# Mutating an antibody against an Mth938-like protein

The antibody covers a surface of strands, adjoining loops and a helical flank, where exposed hydrophobic side chains lie among charged ones. This surface belongs to an Mth938-like domain-containing protein from Alphaproteobacteria.

Target sequence: MELSNTDFGSQPPIDAYGEMGFRIDKKRVEGSMYLLPDVGMFPWGVTAIDQVTPDHFVEIAAAIESFDLLLIGTGASLQFPSKEVREHLINIPLHFEVMDTGAACRTYNVLLGEQRRVAAALIAVE

Starting antibody Fv: VH: QVQLVQSGAEVKKPGASVKVSCKAFGYTFTDDNMHWVRQAPGQGLEWVGWITPRNGLARYAQKFQGRVTMTRDTSISTAYMELSRLRSDDTAVYYCARSPRNDPQSEISWGQGTMVTVSS VL: DIQMTQSPSSVSASVGDRVTIACQASQYISNYLNWYQQRPGKAPQLLIYAASSLASGVPSRFSGSGSGTDFTLTINSLQPEDFATYYCQQLFGGLLTFGGGTKLEIK

Co-folded model of the target and the binder:
């Protein structure tokens, strides 16, 4: 899926998703990723939302002062993270929204174009 | 074109602190991240931690938690690593290393290293 | 933390030999693995990124393979300048972890 380009300042938009990866800042990256404002983009180490544990948010939480919202892309379809994960995020607290990965990529780019401080944690899709 | 120039060698006694500097050239200092890696004589490479110059966020390897502080001065494009309560096993070459923040499979550029010797 | 196990710790070889160095991650890291060459007194130099891609200026006698947890650096037809120490390095999750190194010595 190719996504439209808008002026995003210093944080790159997601140019495309699919084929078990993403194109970000014109470069292809493989697998699930998390994106943190000012800090960068990183492999997330999971292939499905049911593999995600509270420990998968340690680095995201460490950067919490750099963003106001975390978008969680759950793969090809919406799947909620476990109760344990949701409670963990609430208790930090970390504000998050859950959606399928395609929706997360599009929402991420829209919020960046609005100069919002947004992070993303995205399960890769076919 | 990317160049990282580190401060000179240091000799310290146990219990002291050391602060190593790393001045960046050839790129926009606040666009990328800076790692610190050390290597004891005859030993392998050990990650100490990293800093994000744009916002000052730093993360440290668990082994160094409580003894290391990483800072930067963006006005002179310089990163710093300070290690306190030095022990003889902190004797090592300390490298800074730059990684592009928007490319997780990116080439890493290294400084020349700073020898820190801790001896009584 | 992700542990990187590198083997062998040293290897003796002659010019013209083929050498294989292994690296194993304690968990799945996809292809987020680099290989470095380090000559004495010098900073590490990138050889391979993304498990199998040659860095700029690196001779084709170097190759990398593997994905997931098991990775290999191969040097075909060793040259005198290849006698150095080699490190694997993972970059999963923003933390860098290095293998213990493999010292390649002239026989």
């Amino acid at each position: 899926m190719e996504l439209s380009n808008t002026d995003f300042g210093s944080q790159p938009p997601i140019d495309a998703y699919g084929e078990m990866g993403f194109r970000i800042d014109k470069k292809r990256v493989e697998g699930s990723m998390y994106l943190l404002p000012d800090v960068g983009m990183f492999p997330w180490g999971v292939t499905a939302i049911d593999q995600v544990t509270p420990d998968h948010f340690v680095e995201i939480a460490a950067a919490i002062e750099s963003f106001d919202l975390l978008l969680i892309g759950t793969g090809a379809s919406l799947q909620f993270p476990s109760k344990e994960v949701r409670e963990h995020l609430i208790n930090i607290p970390l504000h998050f929204e859950v959606m399928d990965t395609g929706a997360a990529c599009r929402t991420y780019n829209v919020l960046l174009g609005e100069q919002r401080r947004v992070a993303a944690a995205l399960i890769a899709v076919e | 074109q990317v160049q990282l120039v580190q401060s000179g060698a240091e000799v310290k006694k146990p219990g002291a602190s050391v602060k190593v500097s790393c001045k960046a050239f050839g790129y926009t200092f606040t666009d990328d991240n800076m790692h610190w890696v050390r290597q004891a004589p005859g030993q392998g490479l050990e990650w100490v931690g990293w800093i994000t110059p744009r916002n000052g966020l730093a993360r440290y390897a668990q082994k160094f938690q409580g003894r290391v502080t990483m800072t930067r001065d963006t006005s002179i494009s310089t990163a710093y690593m300070e290690l306190s309560r030095l022990r003889s096993d902190d004797t090592a070459v300390y490298y800074c290393a730059r990684s592009p923040r928007n490319d997780p499979q990116s080439e890493i550029s290294w400084g020349q290293g700073t020898m820190v010797t801790v001896s009584s | 933390d992700i542990q990187m196990t590198q083997s062998p710790s040293s290897v003796s070889a002659s010019v013209g030999d083929r050498v294989t160095i292994a690296c194993q991650a304690s968990q799945y890291i996809s292809n987020y693995l680099n290989w470095y060459q380090q000559r004495p007194g010098k900073a590490p130099q990138l050889l391979i990124y993304a498990a199998s891609s040659l860095a700029s200026g690196v001779p084709s006698r170097f190759s990398g393979s593997g994905s997931g947890t098991d990775f290999t650096l191969t040097i075909n037809s060793l040259q005198p300048e290849d006698f150095a120490t080699y490190y694997c390095q993972q970059l999963f999750g923003g933390l860098l972890t290095f293998g213990g190194g493999t010292k390649l010595e002239i026989k």

Antibody residues are marked HC (heavy chain) or LC (light chain) and numbered sequentially along each chain; unmarked residues belong to the target. All structures here are computed, and every outcome rests on prediction rather than on measured affinity. Each mutant is compared with the template, the best design up to that point.

## HC R54H

What happens when histidine replaces this CDR-H2 arginine? The modelled interaction gets much weaker. HC Arg54 lies against the loop residue Asp38 and forms a salt bridge with it. Histidine is shorter and mostly neutral, so it probably cannot maintain that pairing, although the mutant has no reliable pose to confirm this.

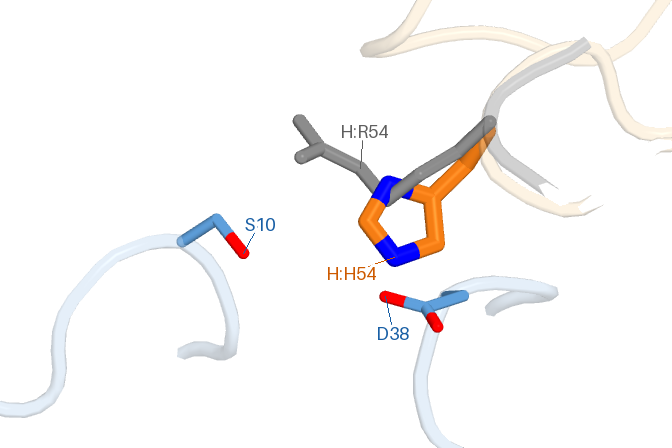
HC R54H is overlaid on the template pose near Ser10 and Asp38, with the old side chain gray, the new one orange and target residues blue. These views use one predicted model apiece and draw its polar contacts as dashes; the discussion ignores those that don't recur across predictions.

## HC N33P + HC N55G + LC Y32L

How does the antibody respond to these mutations in CDR-H1, CDR-H2 and CDR-L1? Predicted binding falls sharply, and the mutant cannot be placed with confidence. In the template, HC Asn33 hydrogen-bonds to the Val39 backbone, HC Asn55 only grazes the target, and LC Tyr32 rests on Pro43. Proline cannot donate a hydrogen bond and glycine may loosen its loop, but the individual effects are unresolved.

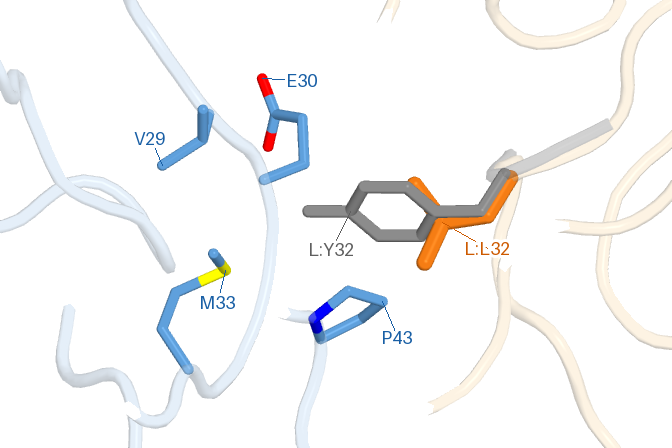
LC Y32L is overlaid on the template pose beside Val29, Glu30, Met33 and Pro43.

## LC L91W + LC F92M + LC L95R

What comes of changing three CDR-L3 residues together? The modelled interaction gets stronger, and this mutant becomes the template. LC Leu91 has no lasting contact, whereas the larger LC Trp91 reaches Pro43. LC Leu95 merely brushes Glu59 on the helical flank, whereas LC Arg95 forms a salt bridge with it. LC Met92 keeps the phenylalanine's contacts with Pro43 and Gly45 but gives up Trp44.

Elsewhere, LC Gly93 gains a backbone hydrogen bond with Pro43, and HC Arg54 loses its salt bridge. The added packing and charge pairing plausibly outweigh the losses, though the credit belongs to the set.

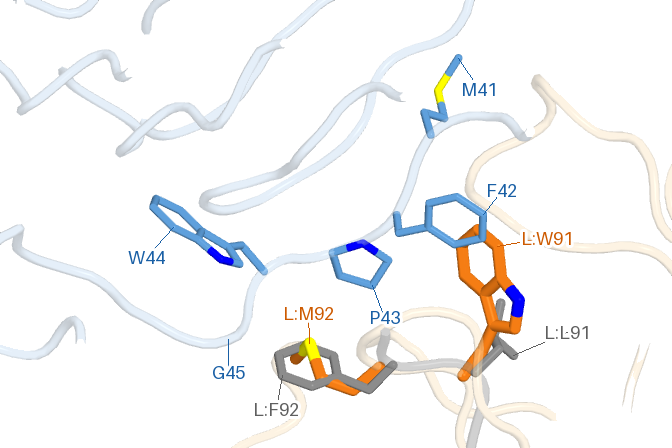
LC F92M and LC L91W appear with the target stretch from Met41 to Gly45.

## HC D103L + LC Y32N

What if CDR-H3 loses a charge and CDR-L1 an aromatic ring? The result is a stronger modelled interaction, and both mutations are carried forward. HC Asp103 pairs with Lys27, while HC Leu103 instead settles on Val29 and Met41, which HC Pro104 vacates. LC Asn32 stays on Pro43 but lacks the tyrosine's hydrogen bond to the Glu30 backbone. Covering hydrophobic strand residues may be worth more than an exposed salt bridge, but neither mutation is tested alone.

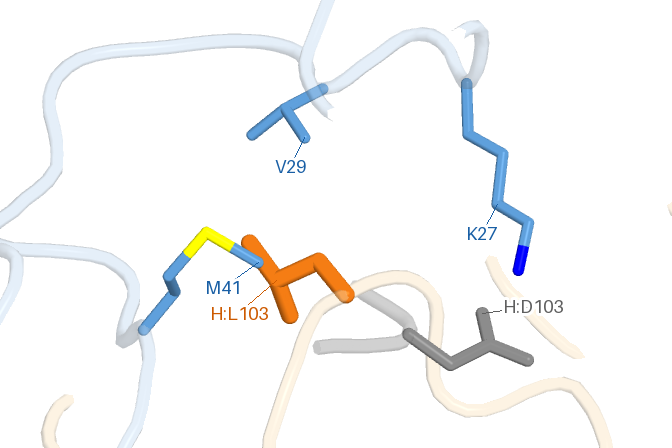
HC D103L is shown with Lys27, Val29 and Met41.

## HC T52E + HC P104A

How do glutamate in CDR-H2 and alanine in CDR-H3 fare? They leave the modelled interaction far weaker, with no dependable pose. In the template, HC Thr52 touches Val39 and HC Pro104 now leans on Lys27. Glutamate would bring negative charge to a hydrophobic residue next to Asp38, while losing proline may relax the loop. Either could contribute.

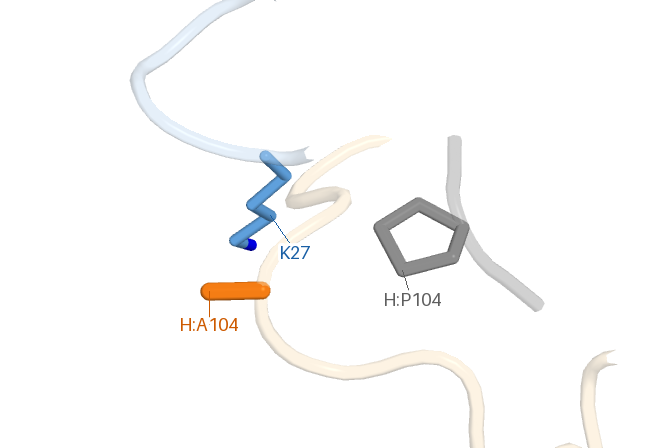
HC P104A is superimposed on the template pose next to Lys27.

## HC L103F + HC P104F + LC N32K

What do two CDR-H3 phenylalanines and a CDR-L1 lysine do? The modelled interaction weakens greatly. HC Phe103 trades the leucine's packing for contact with Phe42 and a backbone hydrogen bond with Met41. HC Phe104 leaves Lys27 to spread over Val29, Met33 and Met41 through Pro43, while LC Lys32 remains on Pro43.

However, the antibody shifts, breaking the salt bridge from HC Arg59 to Glu59 and contacts with Val39 and Pro12. The bulky rings seem to gain local packing at the expense of the overall fit.

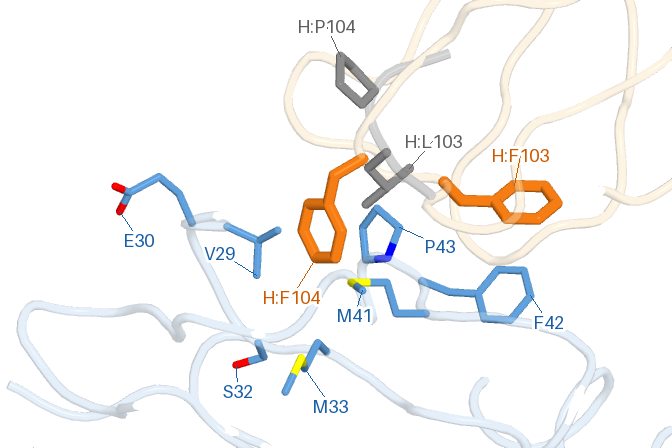
HC P104F and HC L103F are shown near Val29, Met33, Met41, Phe42 and Pro43, with the template overlaid on the new pose.

## HC R101Y + LC N32Y + LC G94T

What follows when a return to tyrosine in CDR-L1 accompanies mutations in CDR-H3 and CDR-L3? Predicted binding is much weaker, and no trustworthy pose emerges. In the template, HC Arg101 lies on Val39 and pairs its backbone with that of Met41, LC Asn32 meets Pro43, and LC Gly94 skims Tyr34 and Phe42. Earlier templates accommodate LC Tyr32, so suspicion falls more on the rigid ring at HC 101 or the branched side chain at LC 94.

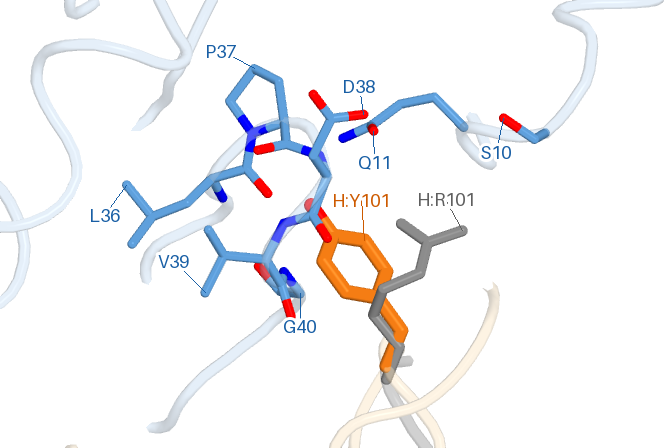
HC R101Y is laid onto the template pose near Ser10, Asp38, Val39 and Gly40.

## LC G93E

What does glutamate do in place of this CDR-L3 glycine? It strengthens the modelled interaction and joins the template. LC Glu93 preserves the glycine's backbone hydrogen bonds to Tyr34 and Pro43, adds packing against Tyr34 and Trp44, and hydrogen-bonds to the Gly45 backbone. LC Met92 also reaches Trp44, although HC Asn102 loses Pro12. Here a single mutation accounts for the gain, probably because its methylene groups lie against the aromatic rings while its carboxylate accepts a hydrogen bond.

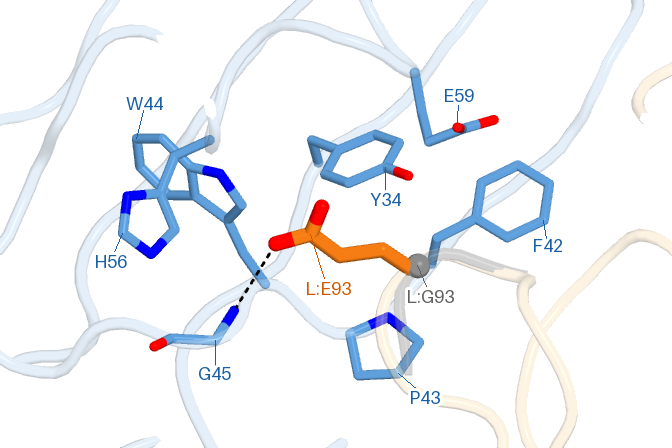
LC G93E is shown among Tyr34, Pro43, Trp44 and Gly45.

## HC T52M + HC P104Q + LC E93R

What happens if that charge is reversed alongside two HC loop mutations? The modelled interaction becomes far weaker. LC Arg93 loses the Gly45 hydrogen bond but reaches His56 and forms salt bridges with Asp55 and Glu59. HC Met52 stays on Val39, and HC Gln104 exchanges Lys27 for the Arg28 backbone.

Meanwhile, HC Arg59 loses its bridge to Glu59 and HC Leu57 leaves Val39. The new arginine may compete for an acid that already has a partner, but the contacts do not fully explain so large a drop.

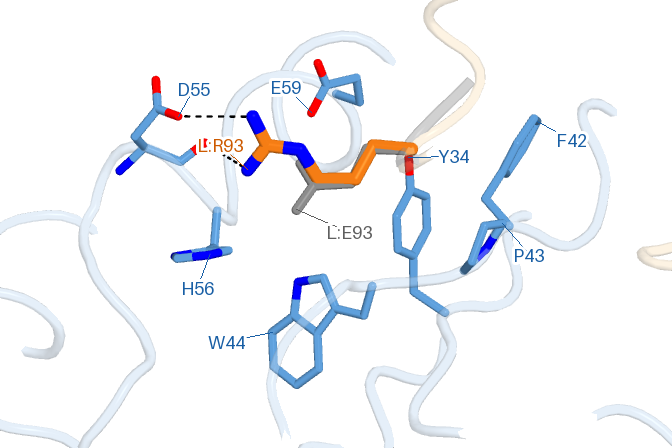
LC E93R is shown with Tyr34, Trp44, Asp55, His56 and Glu59.

## HC N102D + LC W91R + LC M92Y

How are new charges in CDR-H3 and CDR-L3 received, together with a tyrosine? Computed binding drops steeply, leaving the pose uncertain. In the template, HC Asn102 contacts Met41, LC Trp91 covers Pro43, and LC Met92 runs from Pro43 to Gly45. Charged groups are costly to strip of water against such a nonpolar surface, which may explain the loss, though tyrosine could also fit poorly.

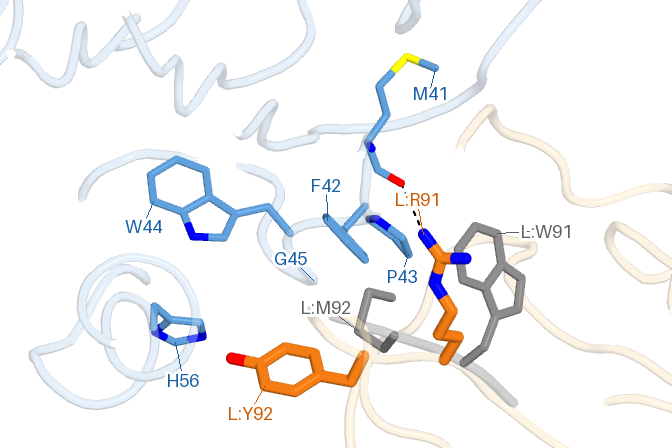
LC M92Y and LC W91R appear beside Met41 through Gly45 and His56.

## LC Y28K + LC N31H + LC G94M

What results from two CDR-L1 mutations and a methionine in CDR-L3? The modelled interaction gets weaker. LC Lys28 loses the tyrosine's contact with Thr47, and LC His31 scarcely reaches Glu30, to which the asparagine hydrogen-bonds. LC Met94 gains packing on Phe42, but neighbouring LC Glu93 loses its bond to Tyr34 and LC Met92 leaves Trp44. Lost edge contacts and a disturbed CDR-L3 may both matter.

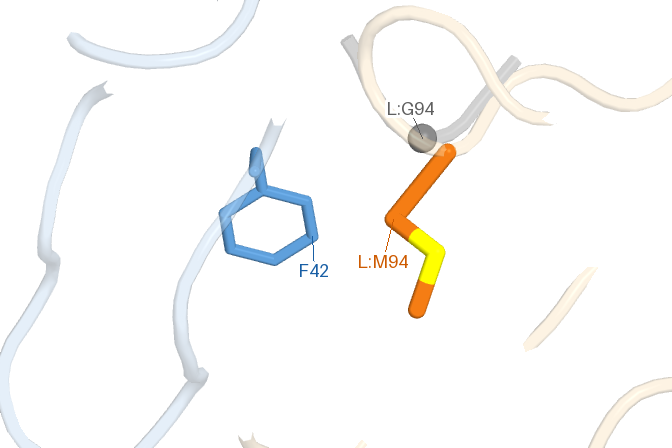
LC G94M is shown next to Phe42.

## HC L103D + LC M92L

What if aspartate returns to CDR-H3 while leucine enters CDR-L3? The modelled interaction is essentially unchanged, so the template stays. HC Asp103 gives up Val29 and Met41 and restores the Lys27 salt bridge. LC Leu92 holds Pro43 and Gly45 but not Trp44. Nearby CDR-H3 residues gain Asp38 and Pro12 while losing Met41. These exchanges appear to balance, which cautions against crediting the earlier gain to HC Leu103 alone.

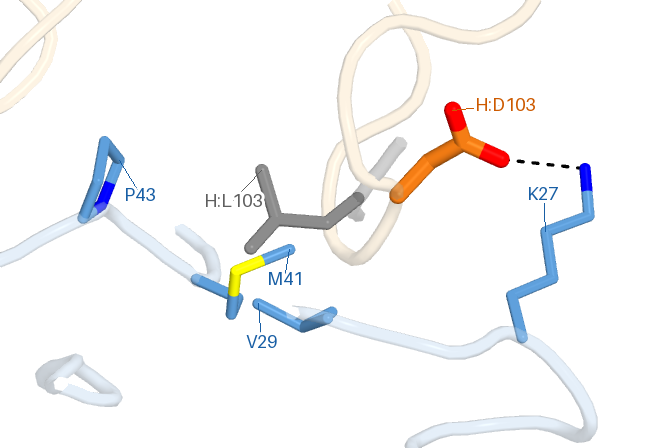
HC L103D appears with Lys27, Val29, Met41 and Pro43.

## HC P104A + LC N31Q + LC G94R

How does arginine in CDR-L3 fare alongside mutations in CDR-H3 and CDR-L1? A much weaker modelled interaction results. LC Arg94 reaches Phe42 and forms a salt bridge with Glu59, but HC Ala104 lets go of Lys27 and LC Gln31 of Glu30. HC Trp50 also leaves Val39. As with methionine at LC 94, LC Glu93 loses its Tyr34 bond and LC Met92 its Trp44 contact, suggesting that glycine helps preserve the loop's shape.

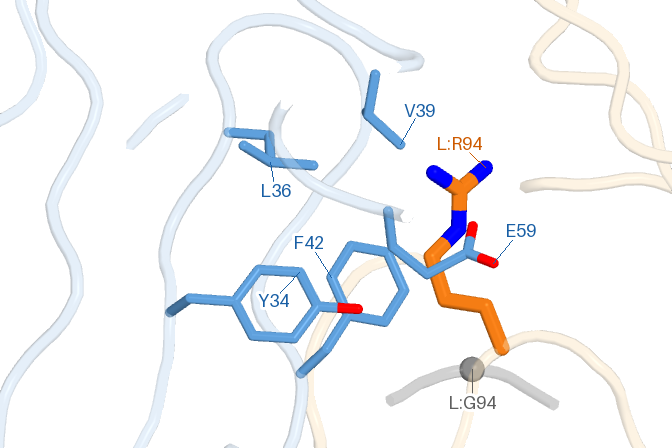
LC G94R is shown near Tyr34, Val39, Phe42 and Glu59.

## HC R101K

What does swapping one positive CDR-H3 residue for another do? Predicted binding holds about level, and the template keeps arginine. HC Lys101 retains the packing on Val39 and Gly40 and the backbone pairing with Met41. It adds a hydrogen bond to the Asp38 backbone, while HC Asn55 loses contact with that residue. Either long, flexible, positive side chain seems to suit the site.

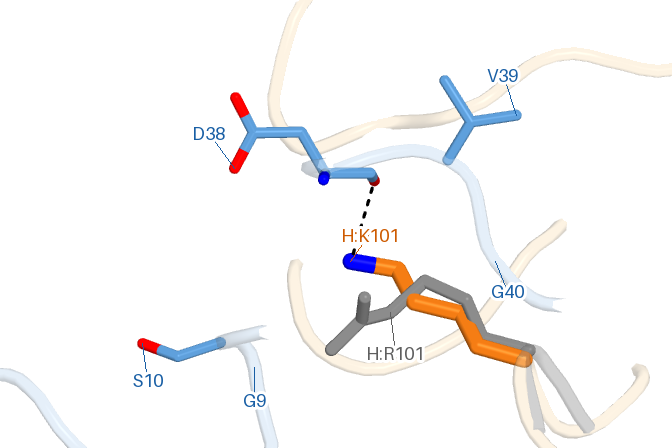
HC R101K is shown with Ser10, Asp38, Val39 and Gly40.

## HC P104L + LC Y28H + LC E93D

What comes of a shorter CDR-L3 acid combined with mutations in CDR-H3 and CDR-L1? The modelled interaction weakens. LC Asp93 keeps the glutamate's hydrogen bonds but no longer packs against Tyr34 and Trp44, and LC His28 misses Thr47. HC Leu104 adds Val29 to its Lys27 contact, while HC Asn102 loses Met41 and HC Asn55 loses Asp38. Glutamate's extra length probably matters, though the accompanying mutations blur its share.

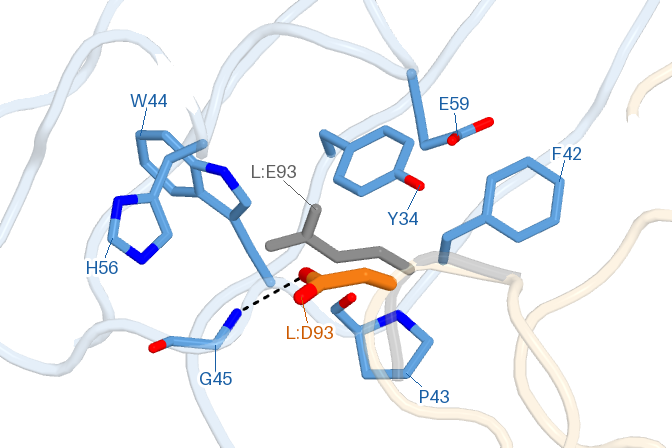
LC E93D appears among Tyr34, Pro43, Trp44 and Gly45.

## The resulting design and the target's preferences

The best design carries HC D103L + LC Y32N + LC L91W + LC F92M + LC G93E + LC L95R. Its modelled interaction is far stronger than that of the starting antibody, and its interface is predicted with confidence.

Final sequence: VH: QVQLVQSGAEVKKPGASVKVSCKAFGYTFTDDNMHWVRQAPGQGLEWVGWITPRNGLARYAQKFQGRVTMTRDTSISTAYMELSRLRSDDTAVYYCARSPRNLPQSEISWGQGTMVTVSS VL: DIQMTQSPSSVSASVGDRVTIACQASQYISNNLNWYQQRPGKAPQLLIYAASSLASGVPSRFSGSGSGTDFTLTINSLQPEDFATYYCQQWMEGRLTFGGGTKLEIK

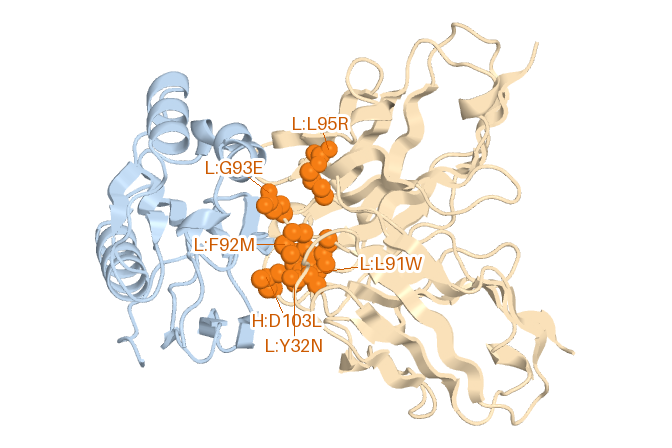
The whole final complex shows the target in pale blue and the antibody in pale orange, with side chains that differ from the start as orange spheres.

The predictions favor a binder that covers Val39 through Gly45 with nonpolar packing and hydrogen bonds to the backbone. In CDR-L3, that means tryptophan at LC 91 over Pro43, a hydrophobic residue at LC 92, and arginine at LC 95, which joins HC Arg59 at Glu59. The best-supported single choice is glutamate at LC 93, long enough to lie against Tyr34 and Trp44 while bonding to Gly45.

On the HC side, the favored designs keep HC Asn33, HC Trp50 and HC Thr52 around Val39, arginine at HC 54 beside Asp38, and arginine or lysine at HC 101. HC 103 can use leucine for Val29 and Met41 or aspartate for Lys27.

The predictions disfavor histidine at HC 54 and, on the evidence of combined mutations only, replacing HC Pro104 or LC Gly94, crowding CDR-H3 with aromatic rings, or adding charges at HC 52, HC 102 and LC 91. They favor new contacts that leave the surrounding fit largely intact.